Mutating a nanobody against an Asp23/Gls24 family stress response protein

The target, an Asp23/Gls24 family envelope stress response protein from Actinomycetota: MVSLKGRKIERGGIIVVTKKKATFIEEKGVRVEIAESVIAATAIENISDIPGIAGFRDGKIDKVVGRLARGKPTKSVIVTPKEKELVDVDLYLVVQPRVSIPKISNSVKKLIKENIQTLTKVNVDNTIIHVSGIDISKS

The starting nanobody (VHH): QVQLVESGGGLVQPGGRLRLSCAASGFISRFMVMQWYRQSPGTERELVAAIILKISDTDYGDSVKGRFTISRDNAKTTVYLEMNSLKPEDTATYYCSARRRRRDYWGRGTQVTVSS

The two are predicted to dock like this:
């Protein structure tokens, strides 16, 4: 059984396949399907340059980006396809002490939308920023 | 190669104004963040202002909020710091900083002196 977005339940009889929606774009007459992990990696690529971001729930940004580039899931960035060329994004951040959570969350939300739309032309519907922790190891 | 050159510093009386410039050796759009820092002798560098270039979000240190404004030019090679209502406590060397791919680049600094 190859790992797919949907699930094949049985062969040799009636096959019930449940599929997740796919994210795709059309570019110059070509339909391009874009993996959720690619969209997620695109979303967070340069977030570490924002002052006050310490990382993600699953670790430092480079580690999470590396997992996504290899097609592996992470609990830190969840991309949910909705419609053609439309996704929702849930991001789970760790911040540094004494940052303004509302201000940093707003900046991150804007950056995610800009990164995804610029590089993939996929639109972002809803973005939820979850502040999962504070990194007290250095401040 | 990244080069940042500050200019516009000088001597000014309390209540005065100055505009600092940070000229980059290319388009600033290649950076994620550009910042102004300042440092007085015997102190640590402190953040004065920041701009996240891709989304134009700005932030300021508490001691300068409402008096200083960070901006960029239409040609997008220069970042400014407009400094109003200057106080003797603003006396410092002001540094421009840029960040790209988690690396920080610094200018040499420009001196601002606020004194009667």
């Amino acid at each position: 059984m190859v790992s797919l977005k949907g699930r094949k339940i049985e062969r040799g009889g009636i096959i019930v396949v449940t599929k997740k929606k796919a994210t795709f774009i059309e570019e110059k007459g070509v339909r391009v399907e874009i993996a959720e992990s690619v969209i997620a990696a695109t979303a967070i690529e340069n977030i570490s340059d924002i002052p006050g971001i310490a990382g993600f729930r699953d670790g430092k940004i480079d580690k999470v980006v590396g997992r996504l580039a290899r097609g592996k899931p992470t609990k830190s960035v969840i991309v949910t396809p909705k419609e053609k060329e439309l996704v929702d994004v849930d991001l789970y951040l760790v911040v540094q002490p004494r940052v303004s959570i509302p201000k940093i969350s707003n900046s991150v939300k804007k950056l995610i939308k800009e990164n995804i739309q610029t590089l993939t032309k996929v639109n972002v519907d809803n973005t939820i920023i979850h502040v999962s922790g504070i990194d007290i190891s250095k401040s | 190669q990244v080069q940042l050159v500050e200019s516009g510093g000088g001597l000014v009386q309390p209540g005065g104004r100055l505009r600092l410039s940070c000229a980059a050796s290319g388009f600033i759009s290649r950076f994620m963040v550009m910042q102004w820092y300042r440092q007085s002798p015997g102190t640590e560098r402190e953040l004065v202002a920041a701009i996240i270039l891709k989304i134009s979000d700005t932030d300021y240190g508490d001691s300068v909020k409402g008096r200083f404004t960070i901006s960029r030019d239409n040609a997008k090679t220069t970042v400014y710091l407009e400094m109003n209502s200057l106080k003797p406590e603003d006396t410092a060397t002001y540094y421009c900083s840029a960040r790209r791919r988690r690396r920080d680049y610094w200018g040499r600094g420009t001196q601002v002196t606020v004194s009667s």

The site includes a target stretch from Glu45 to Pro51, nearby Ile61 and Asp62, and a helical face from Lys103 to Asn115. The binder's CDR1 and CDR3 meet the region around Asp49, while CDR2 lies along the helix. Numbering is sequential along each chain, with no antibody scheme.

All structures and binding effects here are computed predictions, and none is an experimental finding. Each mutant is built on, and compared with, the incumbent, meaning the best design so far.

1. In the R102N mutant, predicted recognition of the target is poorer. The binder's Arg102, in CDR3, rests against target Ser48 and forms a salt bridge with Asp62. Asn keeps the backbone hydrogen bond to Asp49 and adds one to Ser48, but it is short and neutral. Losing the bridge is the likely cost, even though binder Arg99 gains one with Asp49.

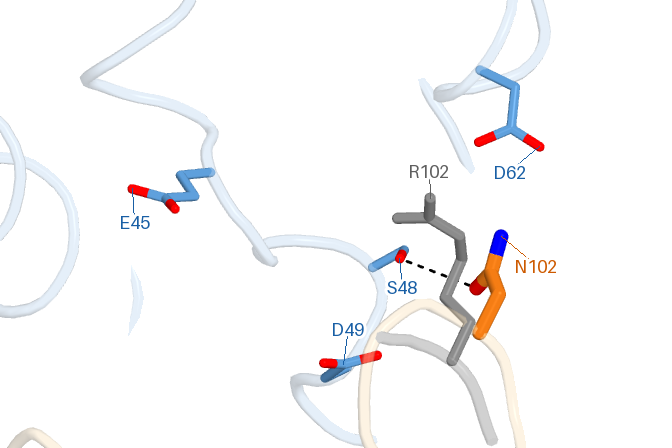
R102N near target Ser48, Asp49 and Asp62, with the old side chain gray, the new one orange and target residues blue. These views use one predicted model apiece and draw its polar contacts as dashes; the text counts only contacts that most of the models share.

2. Once K54Y is in the sequence, affinity is expected to be much lower. Lys54, in CDR2, lies against target Leu111 and Glu114 and hydrogen bonds to Asn115. The mutant cannot be placed reliably, so I can only infer that a rigid ring fits badly where a flexible chain did.

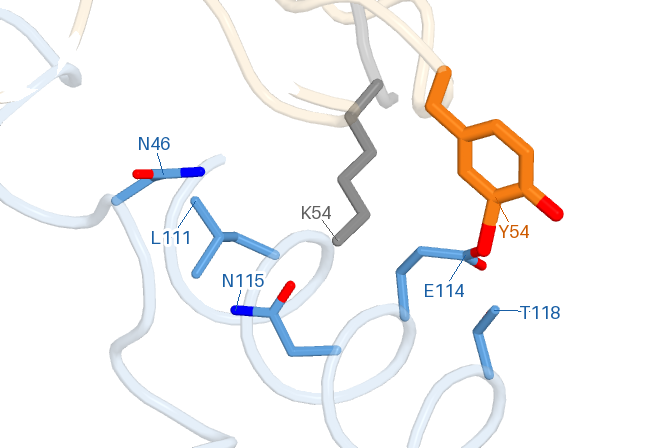
K54Y with target Leu111, Glu114 and Asn115.

3. Relative to the incumbent, K54Q seems to leave predicted complex formation about the same. Gln hydrogen bonds to target Glu114 and Asn115, suggesting that a slender polar chain can serve without a charge. Elsewhere, binder Met32 loses its packing while Arg30, Arg99 and Arg101 gain salt bridges, which may offset it. The starting design stays the incumbent.

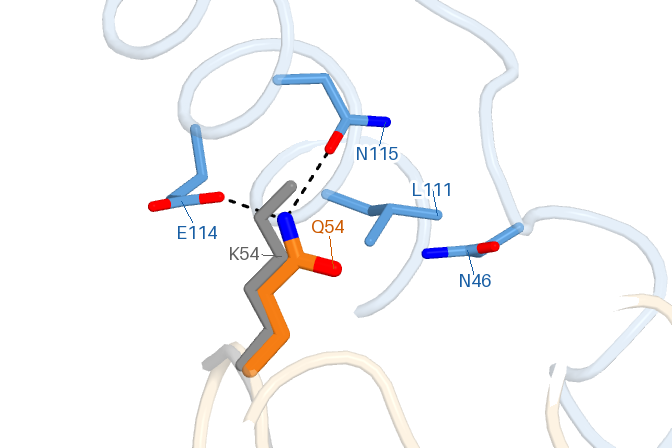
K54Q with target Leu111, Glu114 and Asn115.

4. With I55F and R102K, the modelled binder underperforms the incumbent. Lys102 preserves the arginine's contacts, including the bridge to target Asp62. Phe55 trades Ser107 for Glu114 on the target helix, and neighboring Lys54 gains a bridge to Glu114 but loses Leu111 and Asn115. The ring may be displacing CDR2, though neither mutation is tested alone.

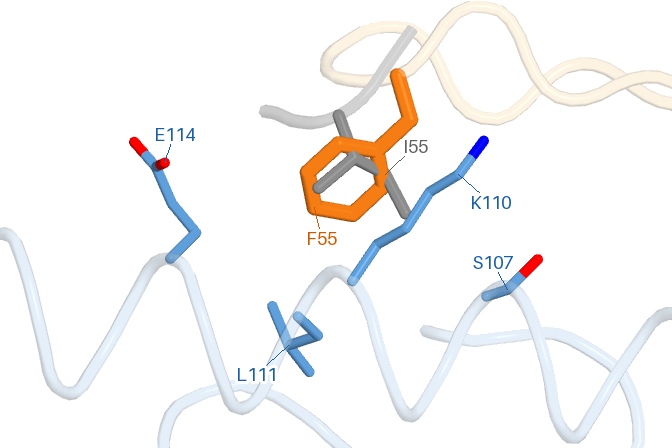
I55F with target Ser107, Lys110, Leu111 and Glu114.

5. K54Q, R99D and R102T: a much worse binder by prediction, with no dependable docked structure. K54Q was tolerated alone, so suspicion falls on CDR3. The binder's Asp99 puts a negative charge where Arg lay against target Asp49, and Thr102 cannot form a salt bridge with Asp62.

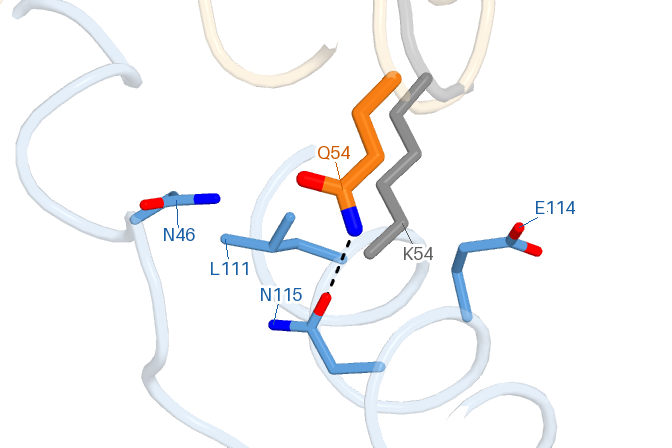
K54Q with target Leu111, Glu114 and Asn115.

6. In the I52N mutant, modelled recognition is far poorer. The binder's Ile52, in CDR2, makes a hydrophobic contact with target Ile50. No trustworthy complex emerges with Asn, whose amide would probably pay to shed water beside a side chain that offers no hydrogen bond.

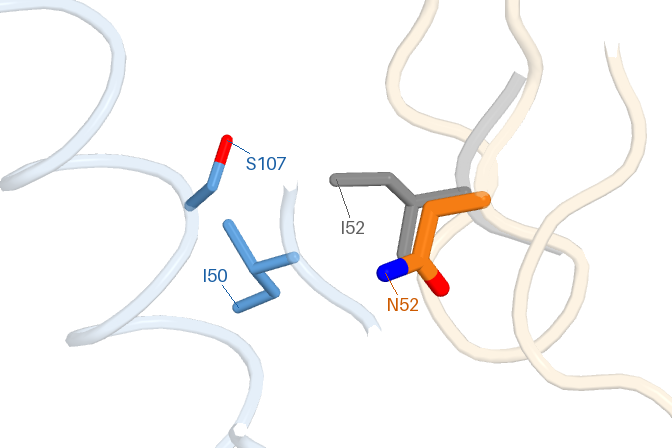
I52N with target Ile50 and Ser107.

7. With R100D in place, predicted affinity drops sharply and the binding mode becomes uncertain. The binder's Arg100 only grazes target Asp49, so direct contacts do not explain this. Charge repulsion or a changed CDR3 shape could be responsible.

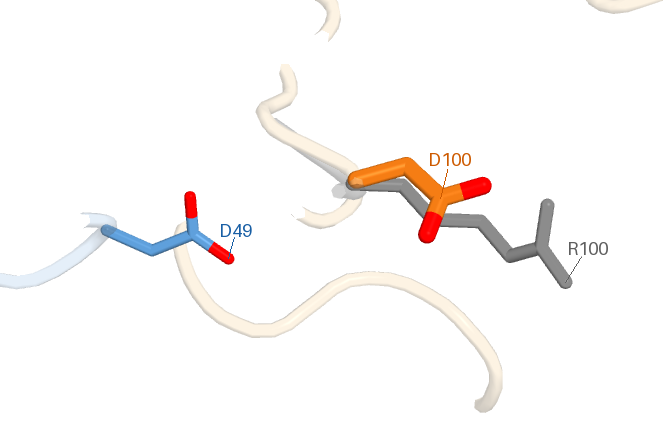
R100D with target Asp49.

8. Against the incumbent, I52V seems to strongly disfavor complex formation in the model, which finds no convincing arrangement. Val is still hydrophobic and branched, just one carbon smaller. Taken with I52N, this suggests that the contact with target Ile50 depends on size and shape as well as greasiness.

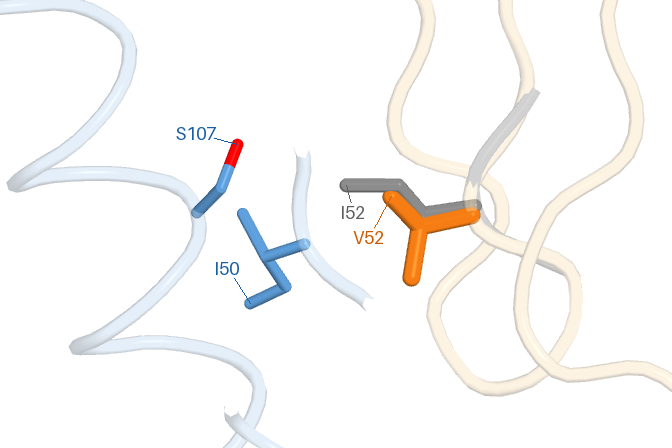
I52V with target Ile50 and Ser107.

9. Carrying R99S, the binder is predicted to fall far short of the incumbent. Its Arg99 lies against target Asp49, whereas the Ser mutant has no well-defined placement. Ser adds no negative charge, so losing the arginine's reach or positive charge appears to be enough.

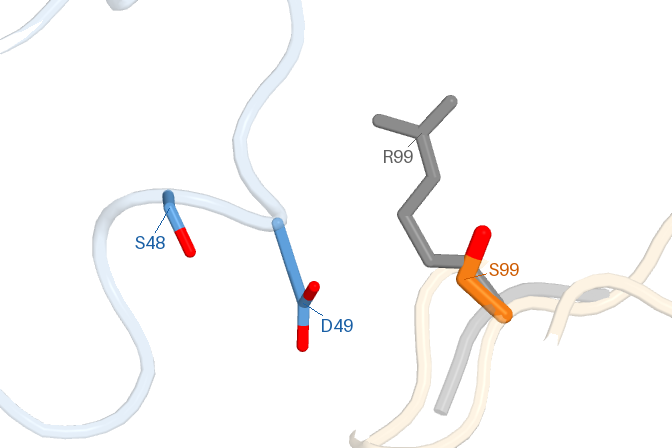
R99S laid onto the earlier design's pose, with target Ser48 and Asp49.

10. I52Y, I55L and D59I: a far weaker binder in the prediction, with no reliable complex. These mutations alter CDR2's contacts with target Ile50, the helix around Leu111, and Lys103, respectively. Position 52 has already proved sensitive, and Ile59 removes an acid beside a target lysine, but the effects cannot be separated.

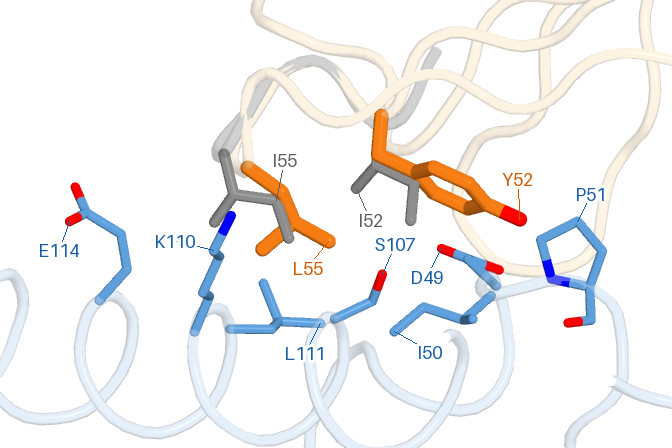
I55L and I52Y laid onto the earlier design's pose, with target Ile50, Ser107, Lys110 and Leu111.

11. In the K54Y and T58N mutant, computed recognition is much poorer and the docking is unresolved. K54Y did as much alone. The binder's Thr58 bonds to target Lys103 through its backbone, which Asn could in principle also do, so we learn little about that position.

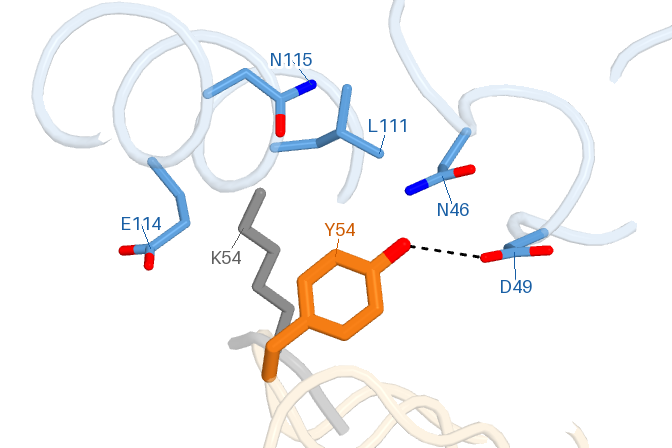
K54Y with target Leu111, Glu114 and Asn115.

12. Once M32N is in the sequence, affinity is expected to be higher. Met32, in CDR1, touches target Asn46, Asp49 and Leu111. Asn gives up Leu111, keeps the other two and adds a hydrogen bond to Asp49. A polar partner for that carboxylate seems worth more than the hydrophobic contact, and this becomes the incumbent.

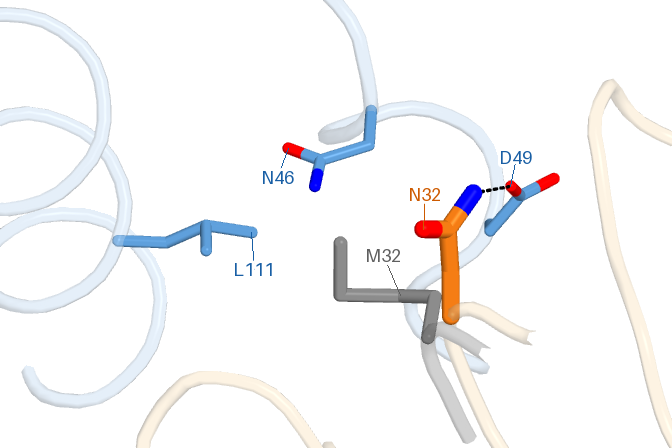
M32N with target Asn46, Asp49 and Leu111.

13. Relative to the new incumbent, N32G, I55L and T58S seem to heavily disfavor the predicted complex, whose geometry is left in doubt. Gly removes the side chain that bonds to target Asp49, Leu changes the branching against the target helix, and Ser trims position 58. Any of them could contribute.

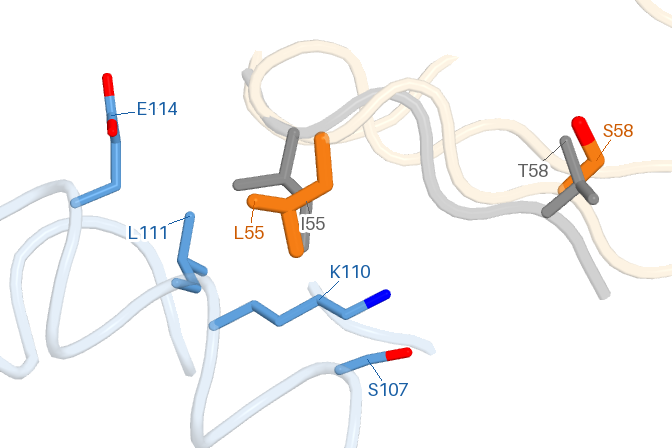
I55L and T58S with target Ser107, Lys110, Leu111 and Glu114.

14. With N32S and R101N, the modelled binder outperforms the incumbent and replaces it. Ser32 keeps the contact with target Asn46 and the hydrogen bond to Asp49, and Asn101 keeps a backbone bond to Asp49. Binder Arg99 gains a hydrogen bond to that residue's backbone. The loops may settle more snugly here, but neither mutation can take the credit alone.

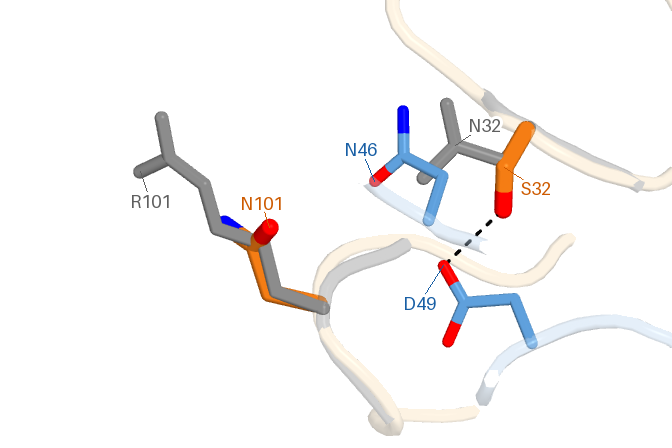
N32S and R101N with target Asn46 and Asp49.

15. D57S, R99T and N101R: a much worse binder, as computed. Ser57 still hydrogen bonds to target Ser107 but loses the salt bridge and packing with Lys110. Thr99 loses the bond to the backbone of Asp49, Arg101 hardly reaches that residue, and binder Arg102 leaves Ser48. Both CDR2 and CDR3 appear to loosen.

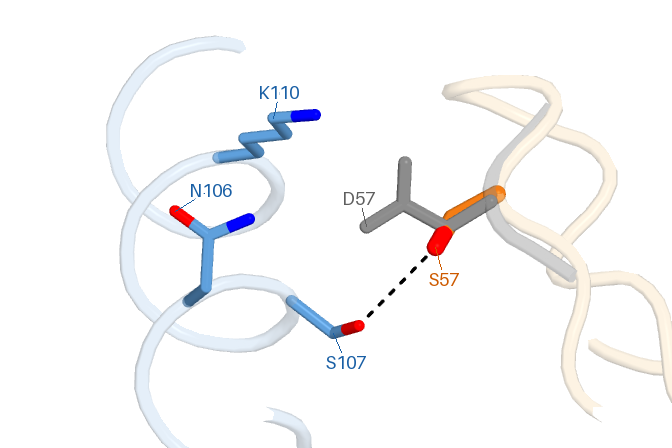
D57S with target Asn106, Ser107 and Lys110.

16. In the M34A, Q35F and N101R mutant, predicted recognition is better, making it the incumbent. The binder's Gln35 only brushes target Pro51, whereas Phe packs against it, as aromatic rings often do with proline. Position 34 has no steady target contact either way, and the restored Arg101 keeps the backbone bond to Asp49. Phe35 is the most visible explanation, though it is not isolated.

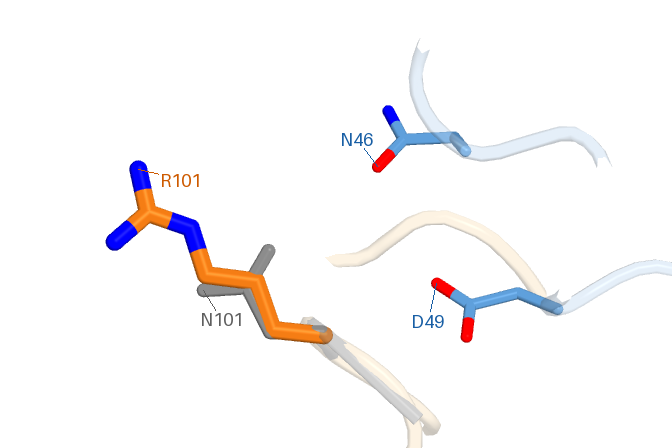
N101R with target Asn46 and Asp49.

17. Once V33D, T58H and R102Y are introduced, expected affinity is far lower and no credible complex appears. The binder's Val33 sits against target Asp49 and Pro51, an awkward place for another acid. Tyr102 forfeits the Asp62 bridge of an arginine that also contacts Ser48 and Ile61. The part played by His58 is unclear.

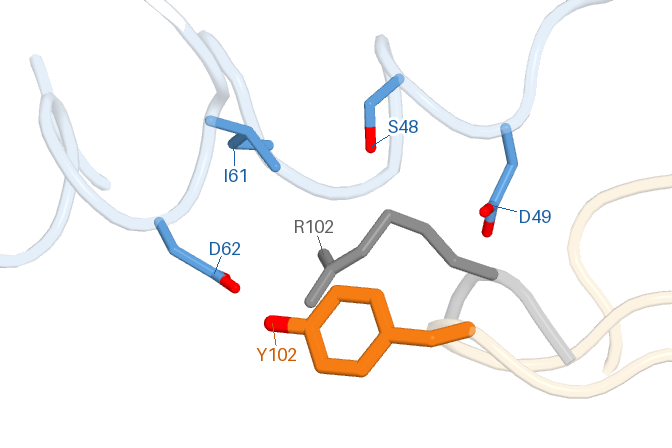
R102Y laid onto the earlier design's pose, with target Ser48, Asp49, Ile61 and Asp62.

18. Compared with the incumbent, F35Y, I55Q and R102Y seem to greatly disfavor binding in the model, which settles on no firm placement. Tyr35 adds a hydroxyl near target Pro51, Gln55 makes a hydrophobic helix contact polar, and Tyr102 again removes the charge facing Asp62. Each is a plausible cost.

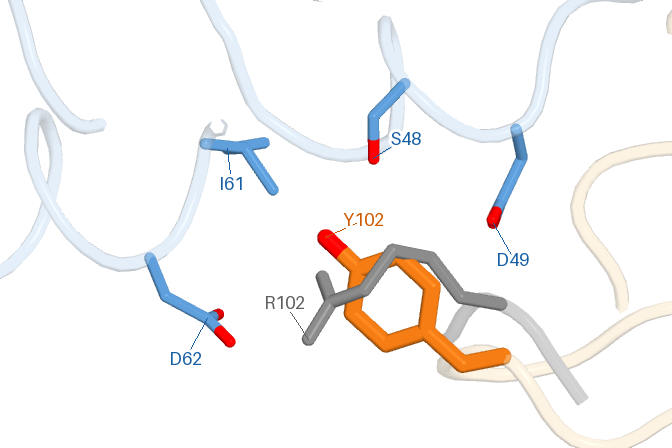
R102Y laid onto the earlier design's pose, with target Ser48, Asp49, Ile61 and Asp62.

The best design overall is mutant 16, which carries M32S, M34A and Q35F relative to the start. It has a confidently modelled interface and is predicted to bind far better than the starting nanobody.

Its sequence: QVQLVESGGGLVQPGGRLRLSCAASGFISRFSVAFWYRQSPGTERELVAAIILKISDTDYGDSVKGRFTISRDNAKTTVYLEMNSLKPEDTATYYCSARRRRRDYWGRGTQVTVSS

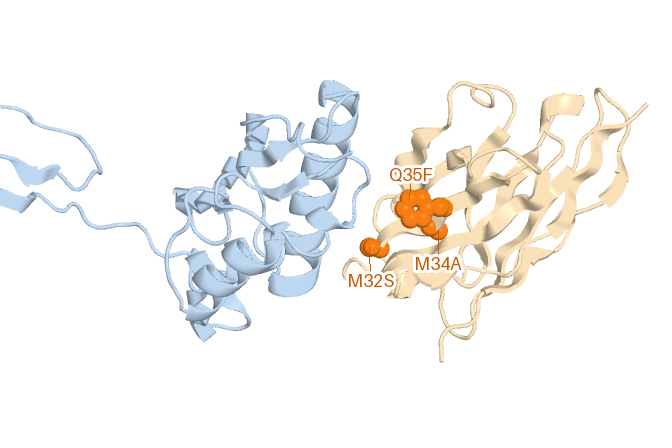
The final complex, with the target pale blue, the binder pale orange and side chains that differ from the start as orange spheres.

So what does this target want? The predictions favor surrounding its Asp49 with hydrogen bonds and positive charge: a small polar side chain at binder position 32, arginines at 99 and 100, and backbone bonds from 101 and 102. Arg102 also supplies the bridge to target Asp62. Next door, they favor close hydrophobic packing, with binder Ile52 on target Ile50, and Val33 and probably Phe35 on Pro51.

Along the target helix, the favored binder has a flexible polar Lys or Gln at 54, Ile55 against Leu111, Asp57 and Asp59 paired with Lys110 and Lys103, and a backbone bond from Thr58. The evidence for 55 and 57 through 59 comes only from combined mutations. The predictions argue against acids near target Asp49, shortening binder Arg99, a neutral residue at 102, tyrosine at 54, and even a small trim to Ile52.